# Substitutions in a minibinder against a nuclear transport factor 2 family protein

The target was a nuclear transport factor 2 family protein from the Terrabacteria group.

Target sequence: MTAEEMRDCIRQAAQACREKDAIAFSRLFLPDAEVVLSNGACLVGRAEIARVTAAYFERCGEIAIAIHHIVVEGNSAVVEWSWQEGTLTENAIAIDFRSGAIAAWREYRR

Starting binder sequence: NFLSPFFSSFEDYVEFLKNFLDKYADEFSDEELYNVMRRHAAEAESEEEREEYARLYAEAMREKAAQ

Modelled complex:
């Protein structure tokens, strides 16, 4: 993937979250992709990612996301974004890409 | 279950899971759905919970196959 394709994928991830579209979010991932959430939970595969994301979206308030930085190197990126659903959190997300989609997504929340 | 903070009870979560599978099972491969059910089996707090998850998975797979 080009750097701009990776940036576009990250913007699509943010938009899927704003729209609370767990299926659109999960489609950005490889079938064997892994997500590590800030609490240490590990999700494997698109269906698991969709299930957890859908459960969260069903229960959360309105989501606002501000992307501050996307740093791309090789087939990896680090995203810094603010997430607001009442409470504001600051997040860093380490992302690895493979075969045109997300292979790994590791969240770090402050 | 790491989703426990979002649900008031096991029964509340089962209702969510049933609706999710009813709505979205066709979006995923059988292997992807099997991985979801393995996660539930590993995280179940009792044999009764495990059996209920197995019933939901079996129902979803039957409905998917009927299409």
């Amino acid at each position: 993937m080009t750097a701009e394709e990776m940036r576009d994928c990250i913007r699509q991830a943010a938009q899927a979250c704003r729209e609370k579209d767990a299926i659109a979010f999960s489609r950005l991932f490889l079938p064997d992709a892994e997500v590590v959430l800030s609490n240490g939970a590990c999700l494997v595969g698109r269906a698991e990612i969709a299930r957890v994301t859908a459960a969260y979206f069903e229960r959360c308030g309105e989501i606002a996301i501000a992307i501050h930085h996307i740093v791309v190197e090789g087939n990896s990126a680090v995203v810094e974004w603010s997430w607001q659903e009442g409470t504001l959190t600051e997040n860093a997300i380490a992302i690895d890409f493979r075969s045109g989609a997300i292979a790994a997504w590791r969240e770090y929340r402050r | 279950n790491f989703l426990s903070p979002f649900f008031s009870s096991f029964e509340d979560y089962v209702e969510f899971l049933k609706n999710f599978l009813d709505k979205y099972a066709d979006e995923f491969s059988d292997e992807e759905l099997y991985n979801v059910m393995r996660r539930h089996a590993a995280e179940a707090e009792s044999e009764e919970e495990r059996e209920e998850y197995a019933r939901l998975y079996a129902e979803a797979m039957r409905e998917k196959a009927a299409q």

All structures and binding effects below are model predictions, and experiments might show something different.

## Design 1

F7W, F16V and F20A changed three binder phenylalanines that lay along the target helix from A50 to R59. Predicted affinity decreased sharply, and no reliable complex emerged. Shrinking two rings may have removed important packing, although the bulkier tryptophan could also have interfered.

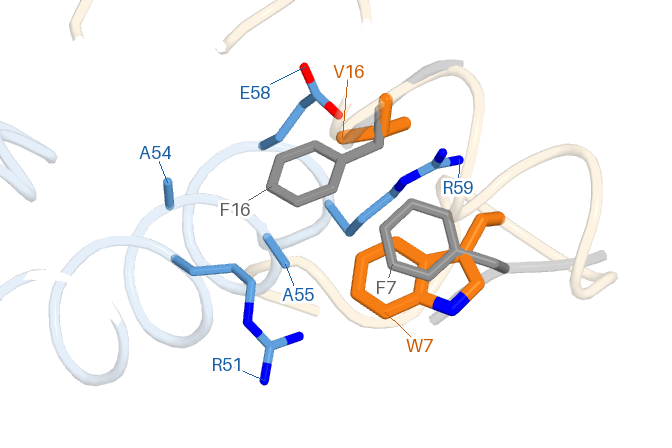
F16V and F7W overlaid on the parent pose near target R51, A54, A55, E58 and R59, with old side chains gray, new ones orange and target residues blue. In every panel, a dashed line is a polar contact in that particular model; only those that persist from model to model count as bonds in the text.

## Design 2

F2I, F20I and Y24F altered residues resting on target A41/L43/V52, A50/R51/A54 and I23, respectively. This design was expected to be a much weaker binder. Its placement was uncertain, so retaining hydrophobic character at all three positions was apparently not enough.

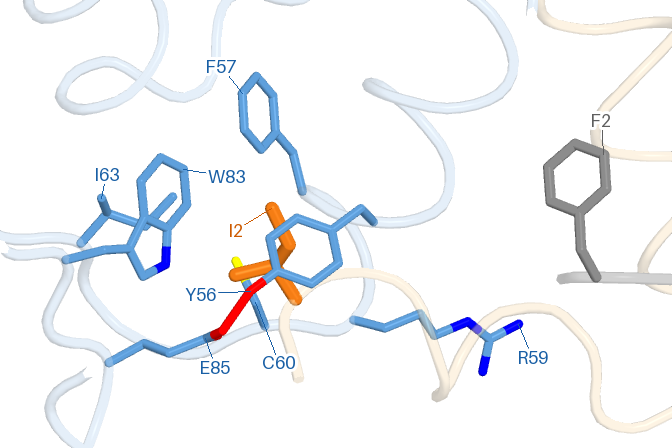
F2I overlaid on the parent pose, with target Y56, R59, W83 and nearby residues.

## Design 3

F2V, N35F and V36D were combined. F2 had touched target A41, L43 and V52, N35 had lacked a steady partner, and V36 had met target A47 and E48.

Predicted binding was stronger, and this became the parent sequence. V2 kept the same partners, F35 reached target V44, and D36 formed a salt bridge with target R51. Either addition could have helped, despite the loss of binder D12's bridge to target R59.

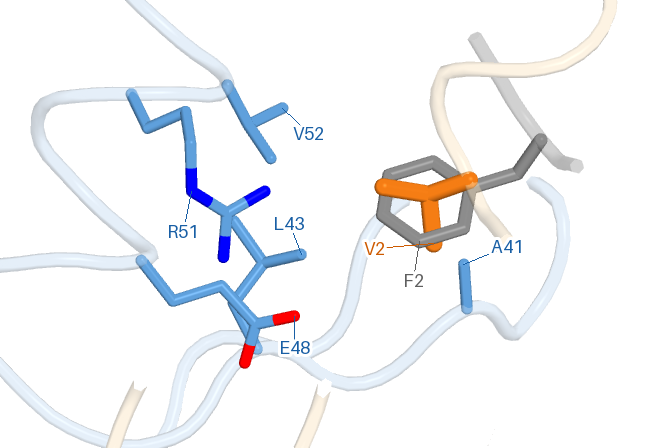
F2V beside target A41, L43 and V52.

## Design 4

F20E came with R39Y. F20 had covered target A50, R51 and A54, while R39 had touched target V44, paired with E48 and hydrogen-bonded to the C42 backbone.

The design ranked far lower. The binder shifted, with E20 touching only target R51, and Y39 meeting V44 and hydrogen-bonding to E34. A carboxylate was probably a poor cover for the two alanines.

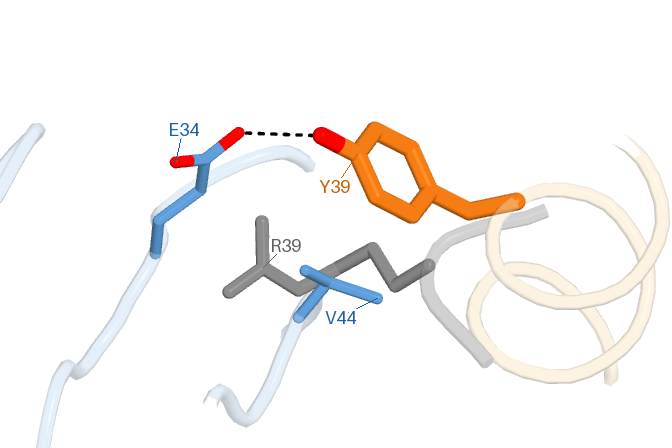
R39Y near target E34 and V44, with the old binder overlaid on the new pose.

## Design 5

S46T added a methyl group to a binder loop residue with no steady target contact. Predicted affinity fell steeply. T46 also stayed clear of the target, and although binder V2 and L3 lost some packing, the contacts did not clearly explain so large a drop.

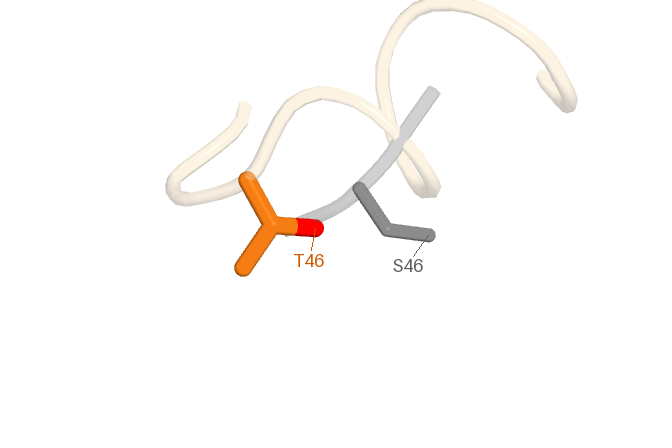
S46T, with no target residue close enough to draw.

## Design 6

L3Q, F28Y and R39E changed residues that touched target V52/A55, I23/R46/A47/A50 and C42/V44/E48, respectively. The result was far inferior by the score. Q3 lost its contacts, Y28 kept its packing and added a hydrogen bond to target S26, and E39 sat near the like-charged target E48. Lost leucine packing was one possible cause.

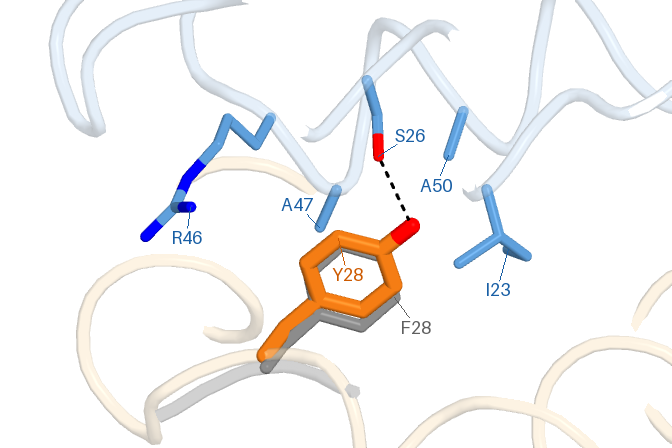
F28Y among target I23, S26, R46, A47 and A50.

## Design 7

D36V and H40N replaced an aspartate paired with target R51 and a histidine resting against it. Predicted binding was much weaker. V36 lay on target A47 and E48, and N40 only grazed R51, suggesting that the hold on this arginine mattered.

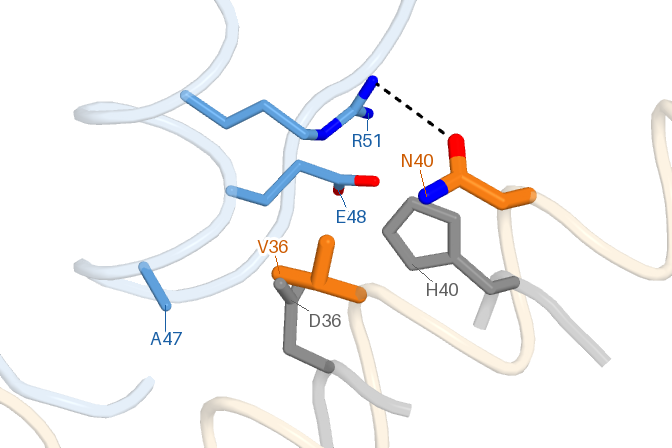
D36V and H40N beside target A47, E48 and R51.

## Design 8

V2M, F6D and E32Y were tried together. V2 had touched target A41, L43 and V52, F6 had lain against A55, Y56 and R59, and E32 had formed a salt bridge with R46.

The design ranked far below the parent sequence and could not be placed with confidence. Losing the ring or the charge pair could have been responsible.

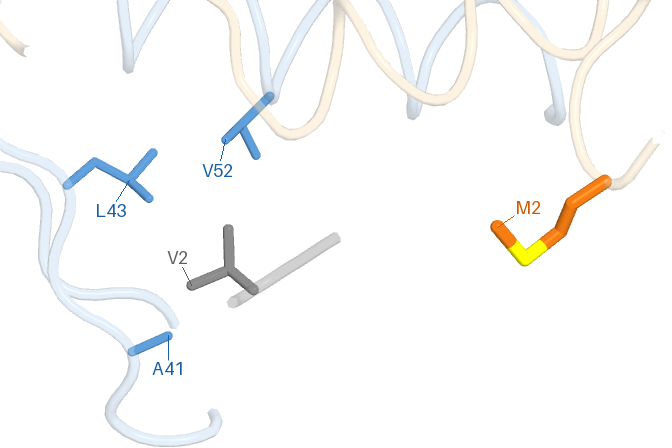
V2M overlaid on the parent pose near target A41, L43 and V52.

## Design 9

R39E alone reversed the charge of the residue contacting target C42, V44 and E48. Predicted affinity was essentially unchanged, and the parent sequence was kept. E39 gave up those interactions and sat near the negative charge of target E48. The arginine therefore seemed dispensable, which pointed to L3Q, F28Y or the combination as the problem in design 6.

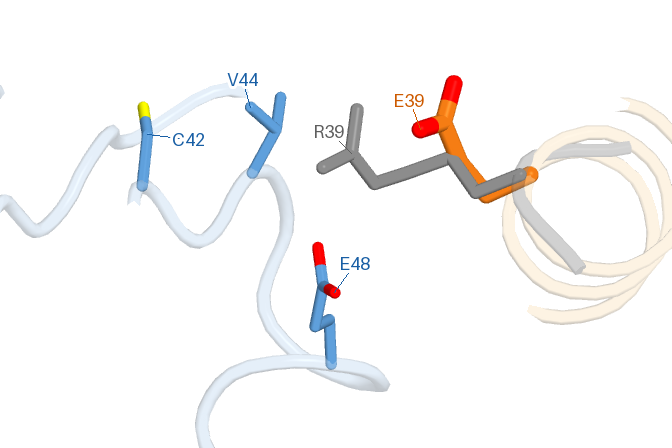
R39E near target C42, V44 and E48.

## Design 10

H40T replaced the histidine against target R51, while M61L changed a residue with no steady target contact. The pair was superior by the score and was carried forward. T40 and binder Y57 both gained hydrogen bonds to target R51. The smaller threonine may have made room for this arrangement, although L61, still away from the target, could have contributed indirectly.

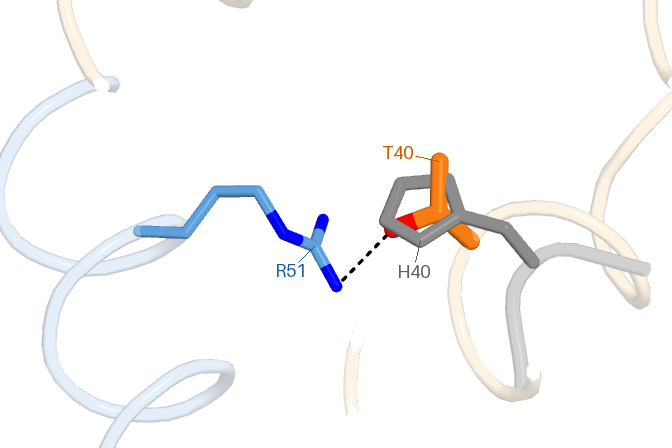
H40T beside target R51.

## Design 11

P5Q replaced a proline in the binder's first helix that had no steady target partner. Predicted affinity increased, making this the new parent sequence. Q5 only brushed target N39, while binder F6 regained contact with target A55 and L17 reached R51. Removing proline's backbone constraint may have helped the helix settle.

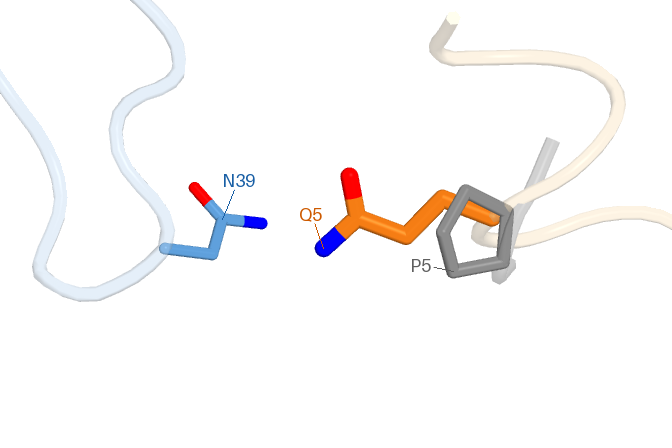
P5Q near target N39.

## Design 12

Y24F removed the hydroxyl from a ring lying against target I23. The design was expected to be a weaker binder. F24 still touched that isoleucine, so the contacts left the decline unexplained.

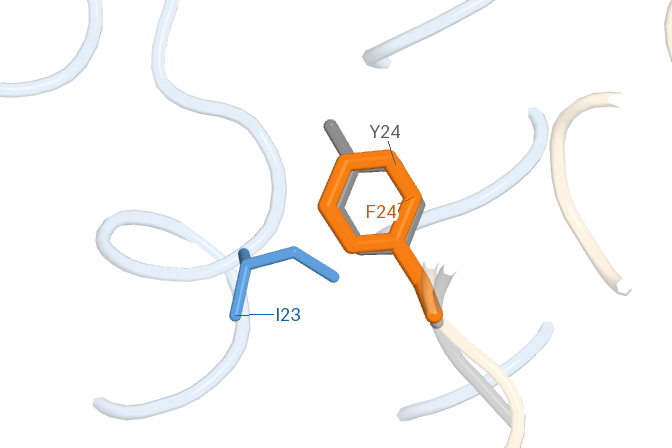
Y24F beside target I23.

## Design 13

F16S and L17V shortened residues that touched target A54/A55/E58 and R51, respectively. Predicted binding weakened greatly. V17 still reached target R51, but S16 barely met A55, and binder F6 and F7 lost that alanine. As in design 1, shrinking F16 may have undermined the aromatic cluster.

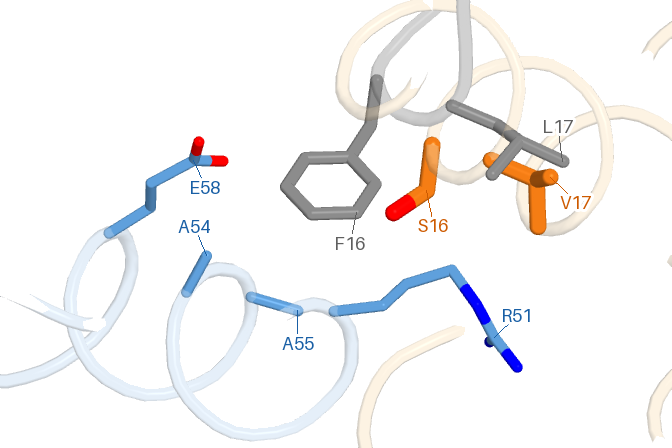
F16S and L17V near target R51, A54, A55 and E58.

## Design 14

F7L accompanied E27Y. F7 had rested on target A55 and R59, while E27 had touched target I23 and formed a salt bridge with R27.

This design ranked lower. L7 had no steady contact, and Y27 traded the salt bridge for packing and a backbone hydrogen bond with target R27. These gains apparently did not offset the losses.

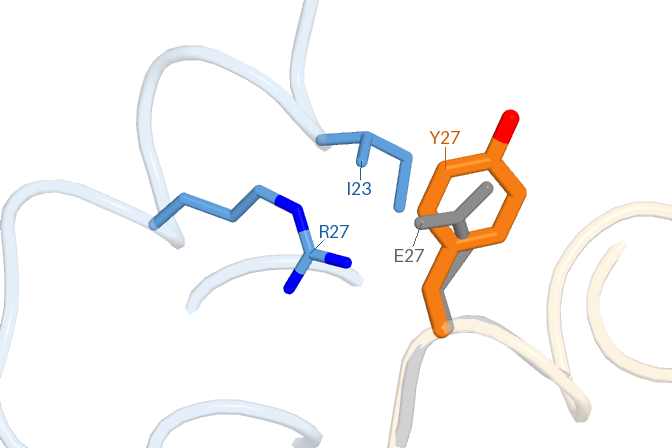
E27Y beside target I23 and R27.

## Design 15

D36V was tested alone. The aspartate had touched target A47 and E48, hydrogen-bonded to the E48 backbone and paired with R51.

Predicted affinity decreased markedly. V36 kept only the packing, and binder T40 and Y57 also lost their hydrogen bonds to target R51. D36 therefore appeared to organize the polar network around that arginine, consistent with designs 3 and 7.

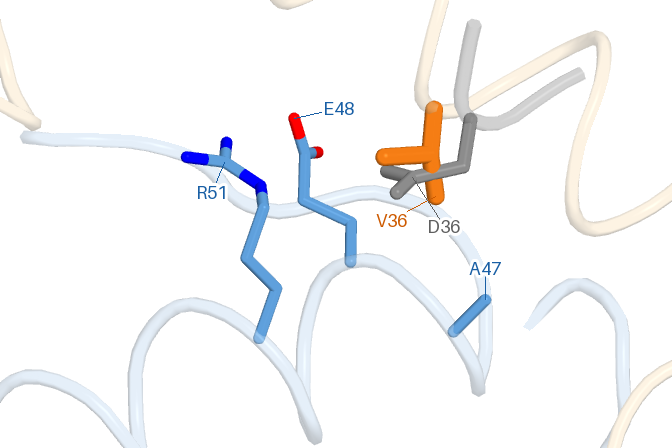
D36V near target A47, E48 and R51.

## Design 16

Q5A and F20E removed a glancing contact with target N39 and the ring over target A50, R51 and A54. The design was far inferior by the score, with no dependable binding pose. Every design lacking F20 had ranked far lower, suggesting a need for its ring, although it was never changed alone.

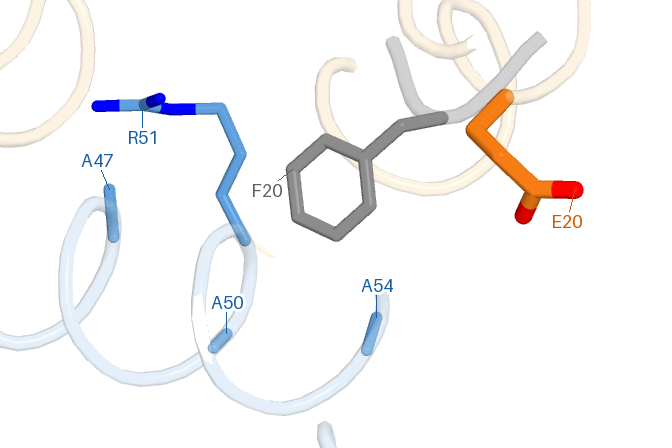
F20E overlaid on the parent pose near target A47, A50, R51 and A54.

## Design 17

F35M and D36Y replaced the ring on target V44 and the aspartate paired with target R51. A much weaker binder was predicted. M35 still met target V44, and Y36 lay against A47, E48 and R51. As with valine at position 36, packing seemed unable to replace the charge pair.

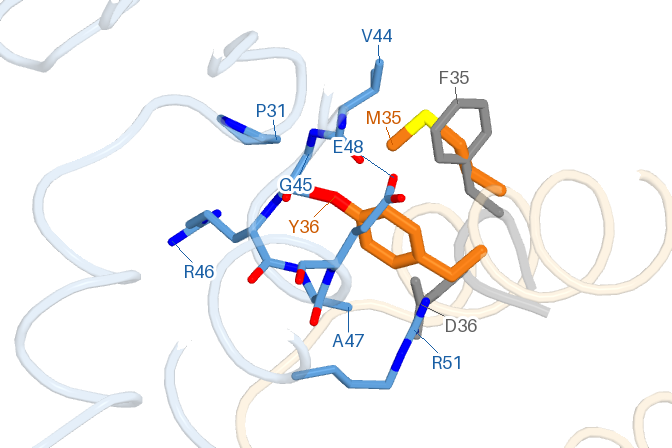
D36Y and F35M near target V44, A47, E48 and R51.

## Design 18

E32T and T40E altered a salt bridge to target R46 and a hydrogen bond to target R51. Predicted binding was far weaker. T32 touched only target A47, while E40 paired with R51 but approached E48, and binder Y57 lost its hydrogen bond to R51. The missing R46 bridge or a disturbed R51 network could have accounted for the decline.

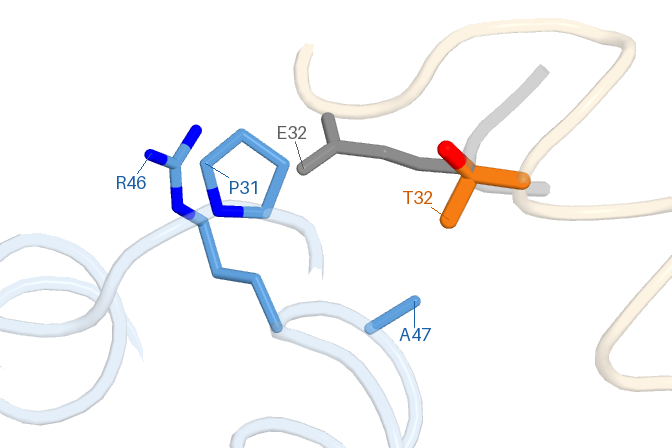
E32T near target P31, R46 and A47.

## What the predictions favored

Design 11 was the best overall and ranked far above the start, carrying F2V, P5Q, N35F, V36D, H40T and M61L.

Final binder sequence: NVLSQFFSSFEDYVEFLKNFLDKYADEFSDEELYFDMRRTAAEAESEEEREEYARLYAEALREKAAQ

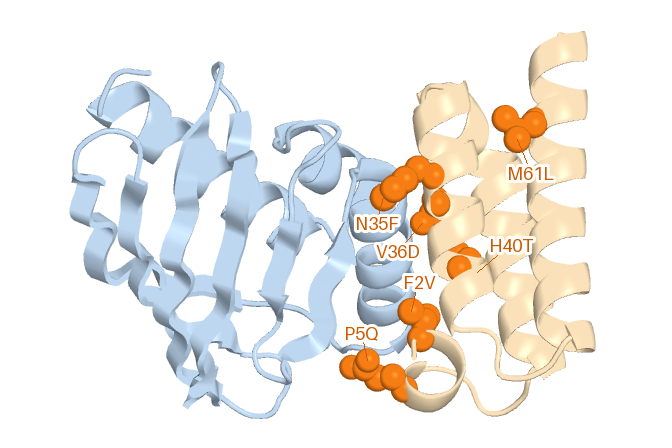
The final complex, with the target pale blue, the binder pale orange and side chains that differ from the start shown as orange spheres.

The predictions favored large hydrophobic rings against the alanine-rich target helix from A47 to R59, supplied by binder F6, F7, F16, F20 and F28. Evidence for each came only from combined substitutions. Tyrosine was preferred over phenylalanine at binder position 24, against target I23, and glutamine over proline at position 5.

Target R51 was best served by a carboxylate at binder position 36, the most clearly supported requirement, with neutral hydrogen-bonding partners at T40 and Y57. The best design also placed F35 on target V44 and paired binder E27 and E32 with target R27 and R46, whereas binder R39 tolerated charge reversal.

The predictions argued against shrinking or charging the aromatic cluster, trading D36 for an uncharged packing residue, or assuming that a position away from the target, such as binder S46, was free to change.